User: The target is a 4Fe-4S dicluster domain-containing protein from Caldiarchaeum subterraneum.

Target sequence: MEPGSTRNIDVSTWRTSKPVINYENCTNCLICWIYCPEPAILVDSSGKVAIDYMHCKGCGICAAECPRKAIAMEVE

Starting minibinder: PPPPNVEPFLQKENLKNFKSIFLDLVRKEPGDTAKRMIRNFAILARAALKQKGILDQFEDEVDMLENEVEDDVDEDTIDIAEKIIDALIQN

Here is the predicted structure of the unmutated complex.
């Protein structure tokens, strides 16, 4: 038995896709912010939406539900 | 999370899109997901109602949404959320 080989789901086990915001299309409507289960969506004081990639699990909900299609999933 | 800057959210096109998407999804989501969505909505709604100057008309409704985050989301909770969104659209 190899104790180290059974202990974990490797954090490098990929969702391998991450949401990327196209700020030209983004209107900061905040649907992604509402929906994010982690949460992993941030809004700064100027109203700009950003992704907290340390907490994002890559589920893709924000990209699918964005009414402006301003969020695309990109392979890492 | 800190309340967001709500000015872009308050544009009527965004509110109408948000209304249809949010209400549909909260009805379809499992209980824990629906509760999280309602709690996040309450934070957003309080900031939005305050920006519009009508929070005092909906304080009881927002308080109910915050309390419902501890219980399962039901039709009454969703109706309250819809009432708030409609008020934001009209003002």
């Amino acid at each position: 038995m190899e104790p180290g080989s059974t202990r974990n789901i490797d954090v490098s086990t990929w969702r391998t896709s991450k949401p990327v915001i196209n700020y030209e299309n983004c209107t900061n409507c905040l649907i992604c912010w509402i929906y994010c289960p982690e949460p992993a969506i941030l809004v700064d004081s100027s109203g700009k939406v950003a992704i907290d990639y340390m907490h994002c699990k890559g589920c893709g909900i924000c990209a699918a539900e964005c009414p402006r299609k301003a969020i695309a999933m990109e392979v890492e | 999370p800190p309340p967001p800057n709500v000015e872009p959210f308050l544009q009527k096109e965004n509110l109408k899109n948000f209304k249809s998407i949010f209400l549909d999804l909260v009805r379809k989501e499992p209980g824990d997901t629906a509760k999280r969505m309602i709690r996040n909505f309450a934070i957003l709604a309080r900031a939005a109602l305050k920006q519009k100057g009508i929070l005092d008309q909906f304080e009881d409704e927002v308080d109910m949404l915050e309390n419902e985050v501890e219980d399962d989301v039901d039709e009454d909770t969703i109706d309250i959320a819809e009432k708030i969104i409609d008020a934001l659209i009209q003002n």

Expert: Every structure here is a model, and every verdict on binding is a prediction drawn from the modelled interface, not a measurement.

User: What do the binder changes L25->R and R36->K do together?

Expert: The variant ranks lower than the starting design. Originally, binder L25 in helix 2 rests against target Y35 and E65, and binder R36 in helix 3 against target P37. The variant cannot be placed reliably, so its contacts are unknown, and neither change can be blamed alone.

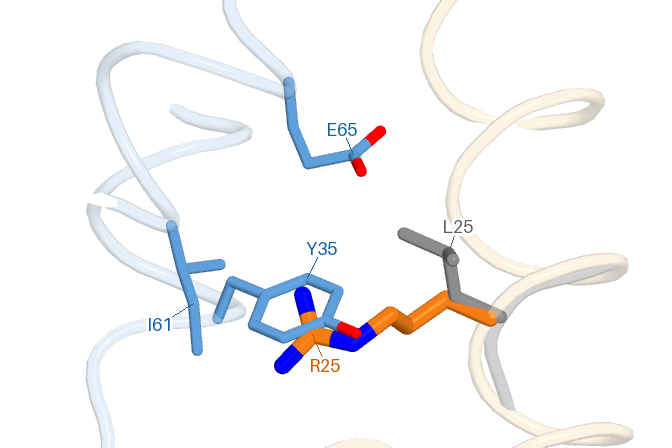
L25->R overlaid on the earlier pose, with the old side chain gray, the new one orange, and target Y35, I61 and E65 blue. These views use one predicted model apiece and draw its polar contacts as dashes; the text goes by what most predictions agree on, which may be fewer bonds.

User: What about F18->Y in helix 2?

Expert: Predicted affinity falls. Binder F18 lies against target I31 and I34, and no dependable pose emerges with tyrosine. Its added hydroxyl may be costly to bury beside these hydrophobic side chains.

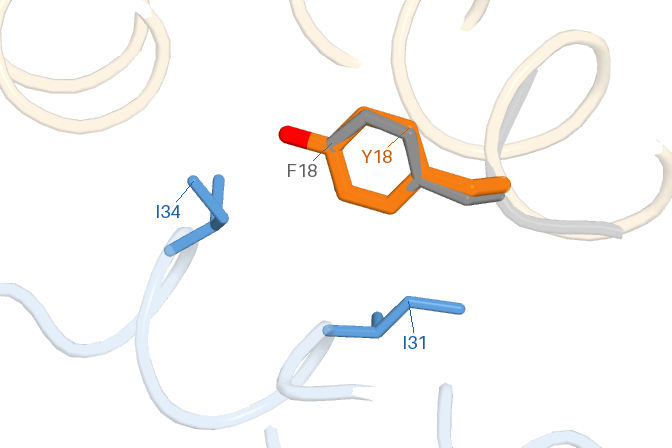
F18->Y overlaid on the earlier pose, beside target I31 and I34.

User: And M37->I in helix 3?

Expert: It ranks about level, so the starting design remains the incumbent. Methionine touches target Y35, whereas isoleucine touches target I34, apparently an even trade of hydrophobic contacts.

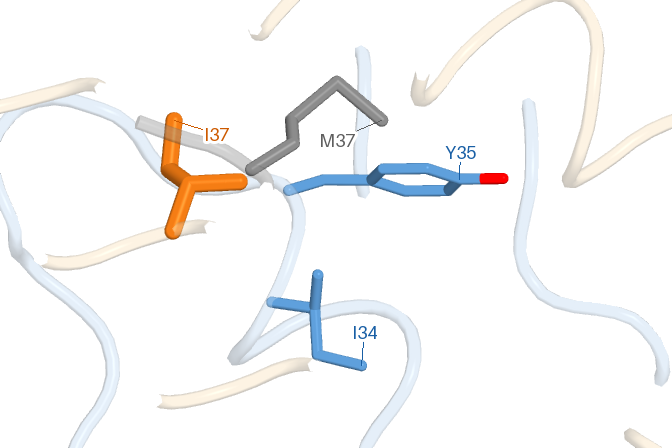
M37->I with target I34 and Y35.

User: How does R36->A fare?

Expert: It is computed to be unfavorable. Alanine lacks the long side chain that binder R36 offers target P37. That may explain the loss, though the variant's placement is too uncertain to tell.

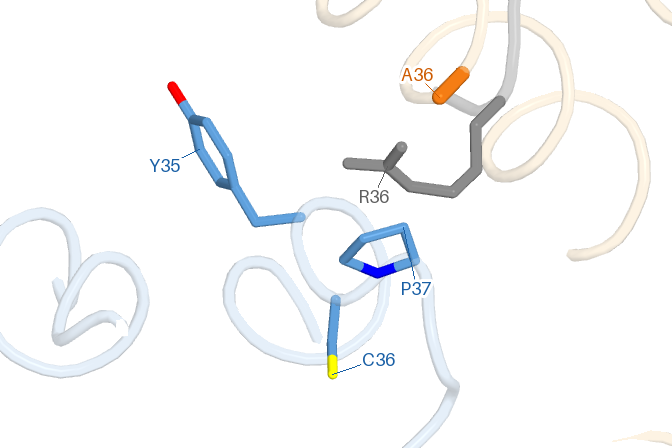
R36->A with target Y35, C36 and P37.

User: What happens with N17->L in helix 2?

Expert: Predicted affinity rises sharply, and this variant becomes the incumbent. Asparagine only grazes target P67, while leucine settles against both C29 and P67, suggesting that this patch suits a nonpolar side chain. Binder F9, N14 and L25 also gain packing against target C29, T27 and I31, respectively, although binder L44 leaves target I34.

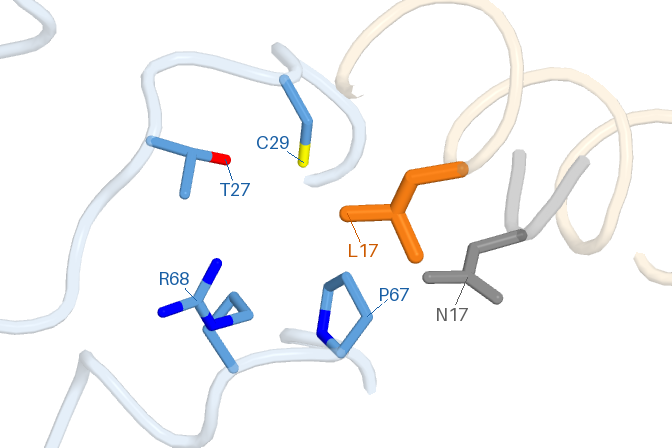
N17->L with target T27, C29, P67 and R68.

User: And N14->D, in the same helix?

Expert: This ranks far lower than the incumbent. Binder N14 hydrogen-bonds to target T27, including its backbone, and sits against T27 and C29. Aspartate hardly reaches T27, and a salt bridge between binder K28 and target E65 also disappears. A likely cause is the exchange of an amide, which can donate hydrogen bonds, for a charged carboxylate, which cannot.

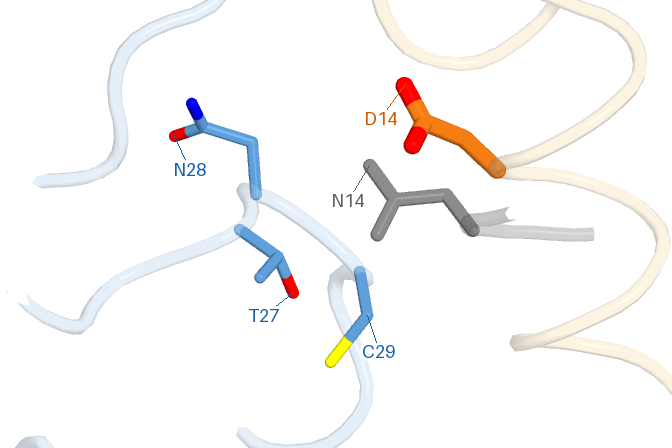
N14->D with target T27, N28 and C29.

User: What does N40->G do in helix 3?

Expert: It is computed to be strongly unfavorable. Binder N40 nestles against target W33 and I34 and hydrogen-bonds to the I34 backbone. The variant yields no trustworthy pose, but glycine plausibly forfeits that polar anchor and may loosen the helix.

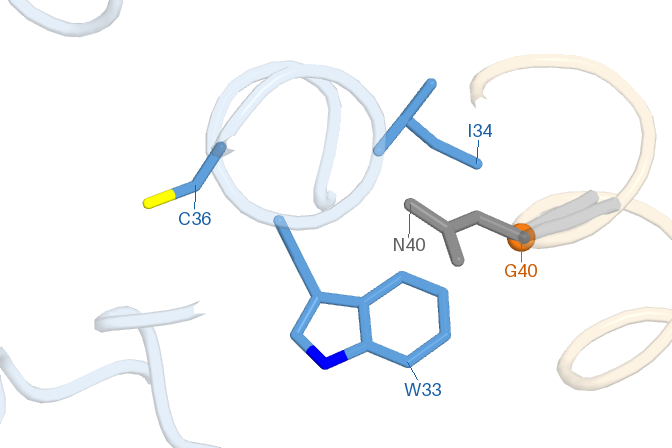
N40->G overlaid on the earlier pose, beside target W33, I34 and C36.

User: What about I21->G in helix 2?

Expert: It ranks higher and joins N17->L in the incumbent. Binder I21 presses on target I31 and P67, whereas glycine merely brushes Y35 and E65. The binder repositions, bringing its F9 onto target I31 and I34 and its P8 onto target C29, while its P4 and N5 lose contacts. Removing bulk may permit a better overall fit.

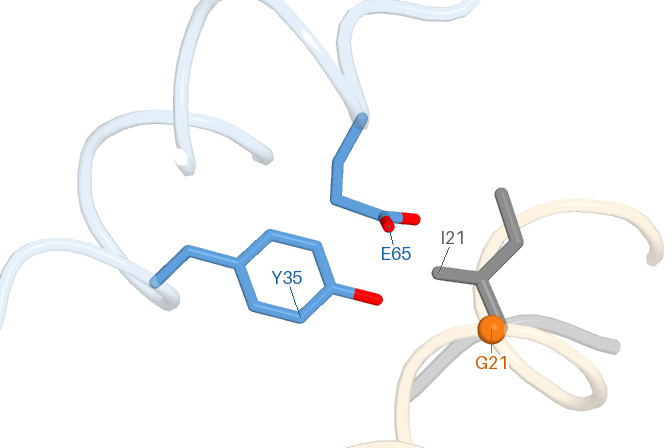
I21->G near target Y35 and E65, with the old binder overlaid on the new pose.

User: How about L10->A with M37->I?

Expert: Predicted affinity falls. Binder position 10, in helix 1, has no lasting target contact with either side chain. Binder I37 keeps methionine's contact with target Y35 and adds I34, and binder L44 gains target W33. These gains do not explain the decline.

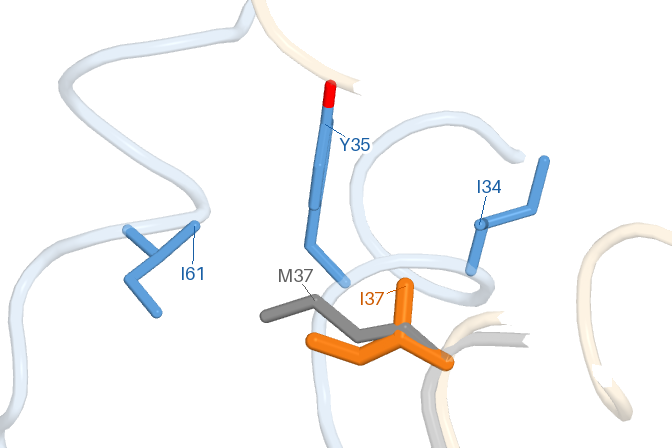
M37->I with target I34, Y35 and I61.

User: And L10->A alone?

Expert: It also ranks lower, so it could account for the pair's result. Neither side chain engages the target steadily, but binder N40 loses a hydrogen bond to the target C36 backbone, and binder F41 loses target I34. The leucine may support the interface indirectly through the binder's fold.

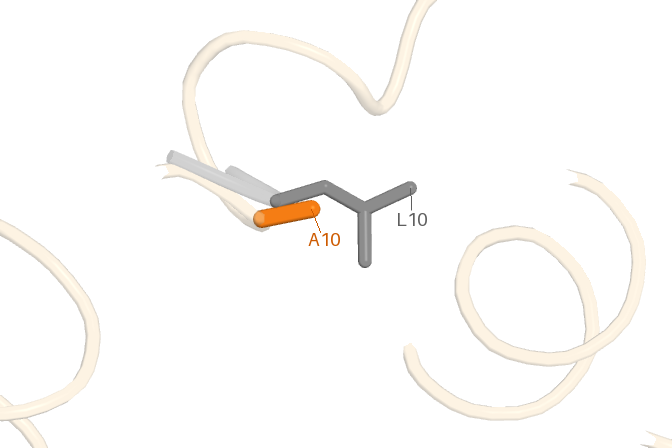
L10->A, with no target residue close enough to show.

User: What comes of R36->Y?

Expert: The change is computed to be unfavorable. Binder R36 touches target P37 and hydrogen-bonds to its backbone. Tyrosine touches target Y35 and P37 and bonds to the Y35 backbone instead. The pose moves, giving binder P3 and P4 new contacts but pulling binder P8 off target C29 and binder F9 off target I31 and I34. Those losses may outweigh the gains.

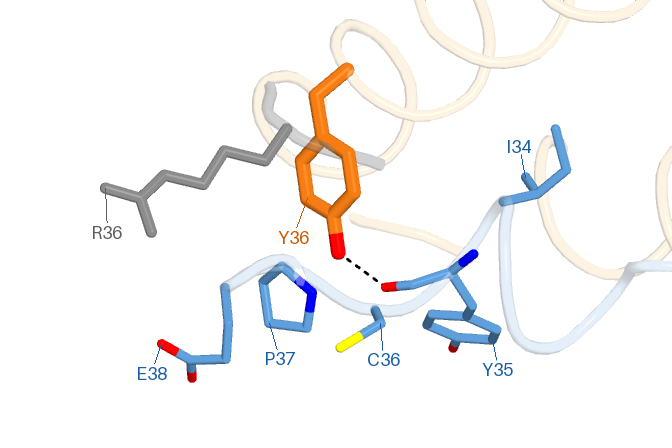
R36->Y with target I34, Y35, C36, P37 and E38.

User: What about M37->I with Q51->L, both in helix 3?

Expert: Predicted affinity rises, and both changes enter the incumbent. Binder I37 covers target I34 as well as Y35, while position 51 makes no stable target contact before or after. Binder P3 gains target L30 and W33, and binder P4 gains target V43, though binder P8 leaves target C29. Neither change is isolated on this incumbent, so the credit belongs to the pair.

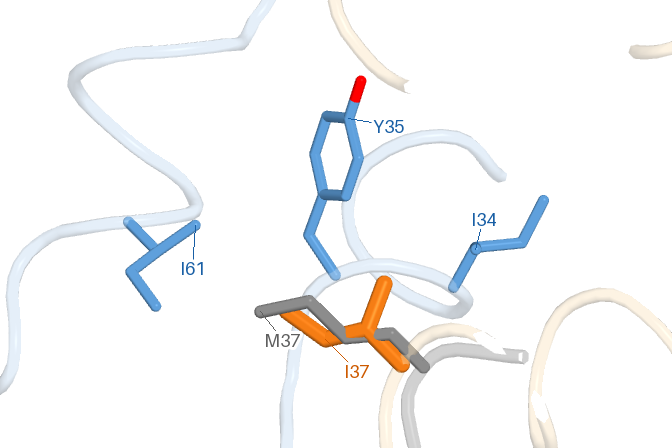
M37->I beside target I34, Y35 and I61.

User: How does V69->A, in a binder loop, fare?

Expert: It ranks much lower. Neither valine nor alanine holds a target contact, and binder P4 parting from target S45 hardly explains so large a drop. Valine may help hold the binder's shape.

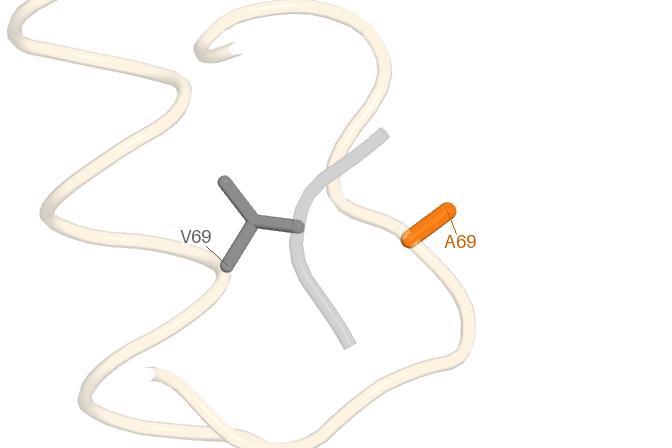
V69->A, with the old binder overlaid on the new pose and no target residue nearby.

User: And N67->Q in helix 4?

Expert: Predicted affinity is essentially unchanged, and the incumbent stays. Neither amide has a persistent contact with the target, so the extra methylene probably matters little.

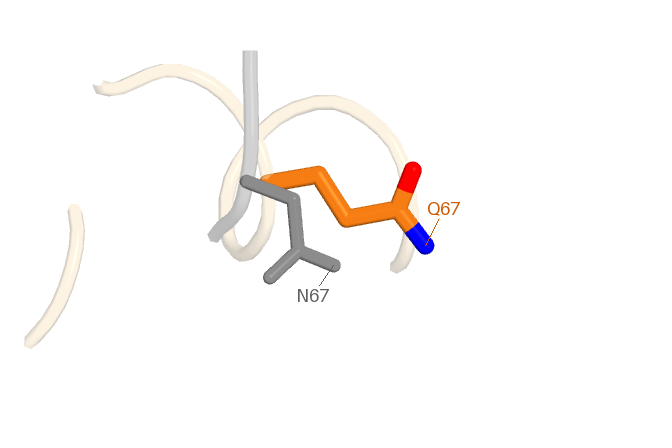
N67->Q, with no target residue close enough to show.

User: What do V6->A and V69->A do together?

Expert: The pair is computed to be unfavorable. Binder V6, in helix 1, skims target L30 and alanine does not, while position 69 stays out of contact. Binder P3 loses target L30 and W33, and binder P4 loses target V43, although binder P8 regains target C29. A looser N-terminus may contribute, but the effect of V6->A itself is unresolved.

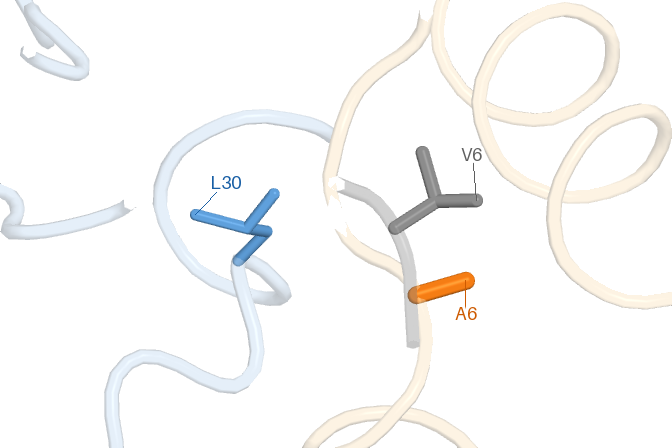
V6->A with target L30.

User: How about F22->Y in helix 2 with F41->L in helix 3?

Expert: This variant ranks lower. Both positions keep their partners: target I34 and Y35 for binder 22, backbone hydrogen bond included, and target I34 for binder 41. However, binder L17 loses target P67, and binder I37 trades target I34 for P37. Reshaping the two side chains may disturb neighboring packing.

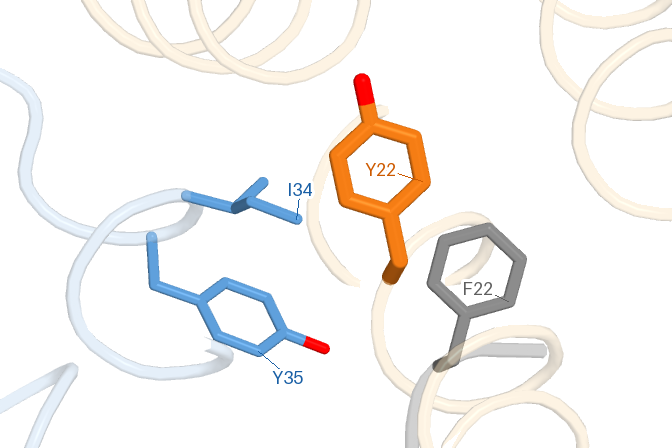
F22->Y with target I34 and Y35.

User: What about N14->L with L44->M?

Expert: Predicted affinity falls steeply. Binder N14 touches target C29, a contact leucine fails to keep. In helix 3, binder L44 spans target L30, W33 and I34, while methionine retains only I34. The pose also changes, and binder P3 and P4 lose contacts. Either replacement could be the poorer fit.

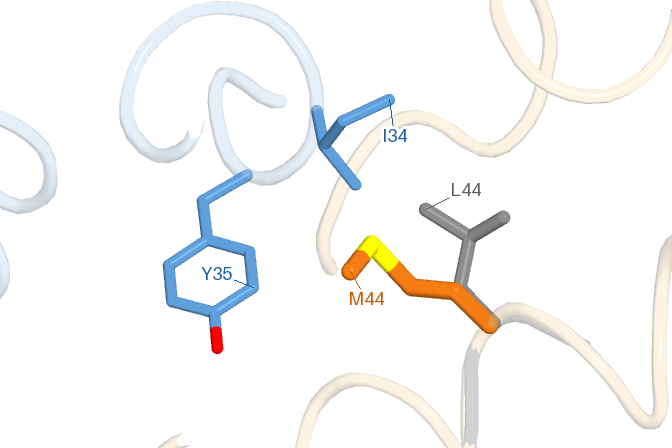
L44->M near target I34 and Y35, with the old binder overlaid on the new pose.

User: And P8->K in helix 1 with L25->W?

Expert: Together they are computed to be highly unfavorable. Binder P8 lightly brushes target T27, N28 and C29, whereas lysine rests on N28. At binder position 25, tryptophan keeps target Y35 but exchanges E65 for I61. The large ring or new charge may fit poorly, but the contacts leave the size of the drop unexplained.

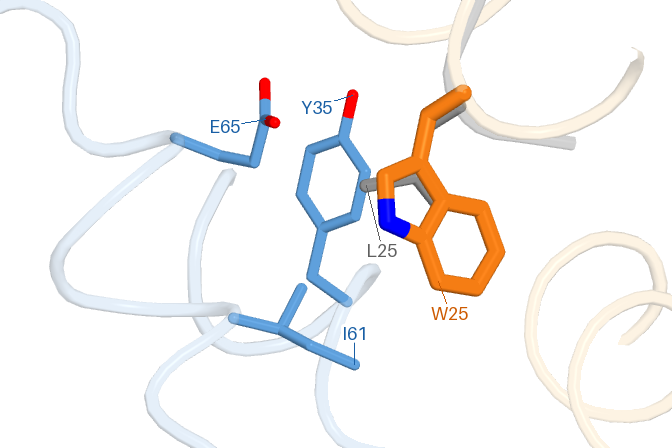
L25->W with target Y35, I61 and E65.

User: What does L10->A do on the present incumbent?

Expert: It ranks far lower. Position 10 again lacks a steady target contact either way, yet the binder shifts, its P3 leaving target L30 and W33 and its P4 leaving target S45. This fits a structural role for the leucine.

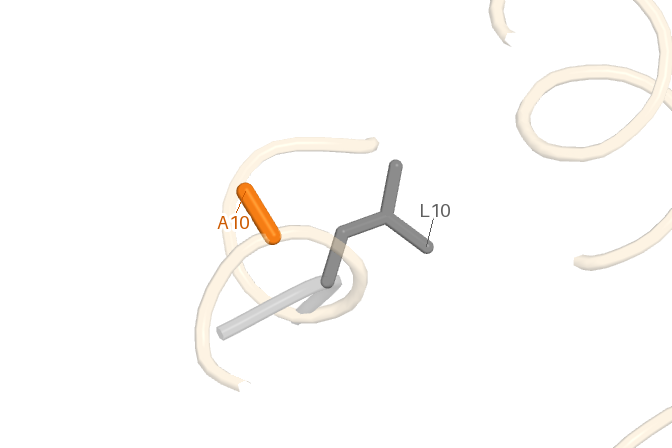
L10->A, with the old binder overlaid on the new pose and no target residue nearby.

User: Which design is best overall?

Expert: The one carrying N17->L, I21->G, M37->I and Q51->L, which ranks far higher than the start and has a confidently predicted interface.

Final sequence: PPPPNVEPFLQKENLKLFKSGFLDLVRKEPGDTAKRIIRNFAILARAALKLKGILDQFEDEVDMLENEVEDDVDEDTIDIAEKIIDALIQN

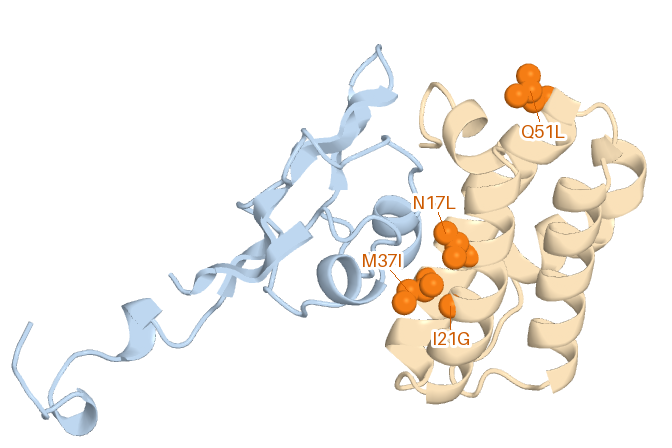
The whole final complex, with the target pale blue, the binder pale orange, and side chains that differ from the start as orange spheres.

User: What does this target want from a binder?

Expert: The predictions favor hydrophobic coverage of target I31, W33, I34 and Y35, supplied by binder F9, F18, F22, L25, I37, F41, I43 and L44. They favor leucine at binder 17, facing target P67, and glycine over isoleucine at binder 21. Binder P3 and P4 extend the interface to target V43, and I37 comes out ahead only in the variant that also carries L51.

They also favor particular polar residues: binder N40 and R36, which hydrogen-bond to the target backbone at I34, C36 and P37, and binder N14 beside target C29. Binder E13 forms a salt bridge with target R68, though no variant tests it.

The predictions argue against tyrosine at binder 18, aspartate at 14, glycine at 40, and alanine or tyrosine at 36. Replacements at binder 6, 8, 22, 25, 41 and 44 are tested only in pairs, so those warnings are less certain. Trimming binder L10 or V69 to alanine lowers predicted affinity too, even though neither steadily touches the target.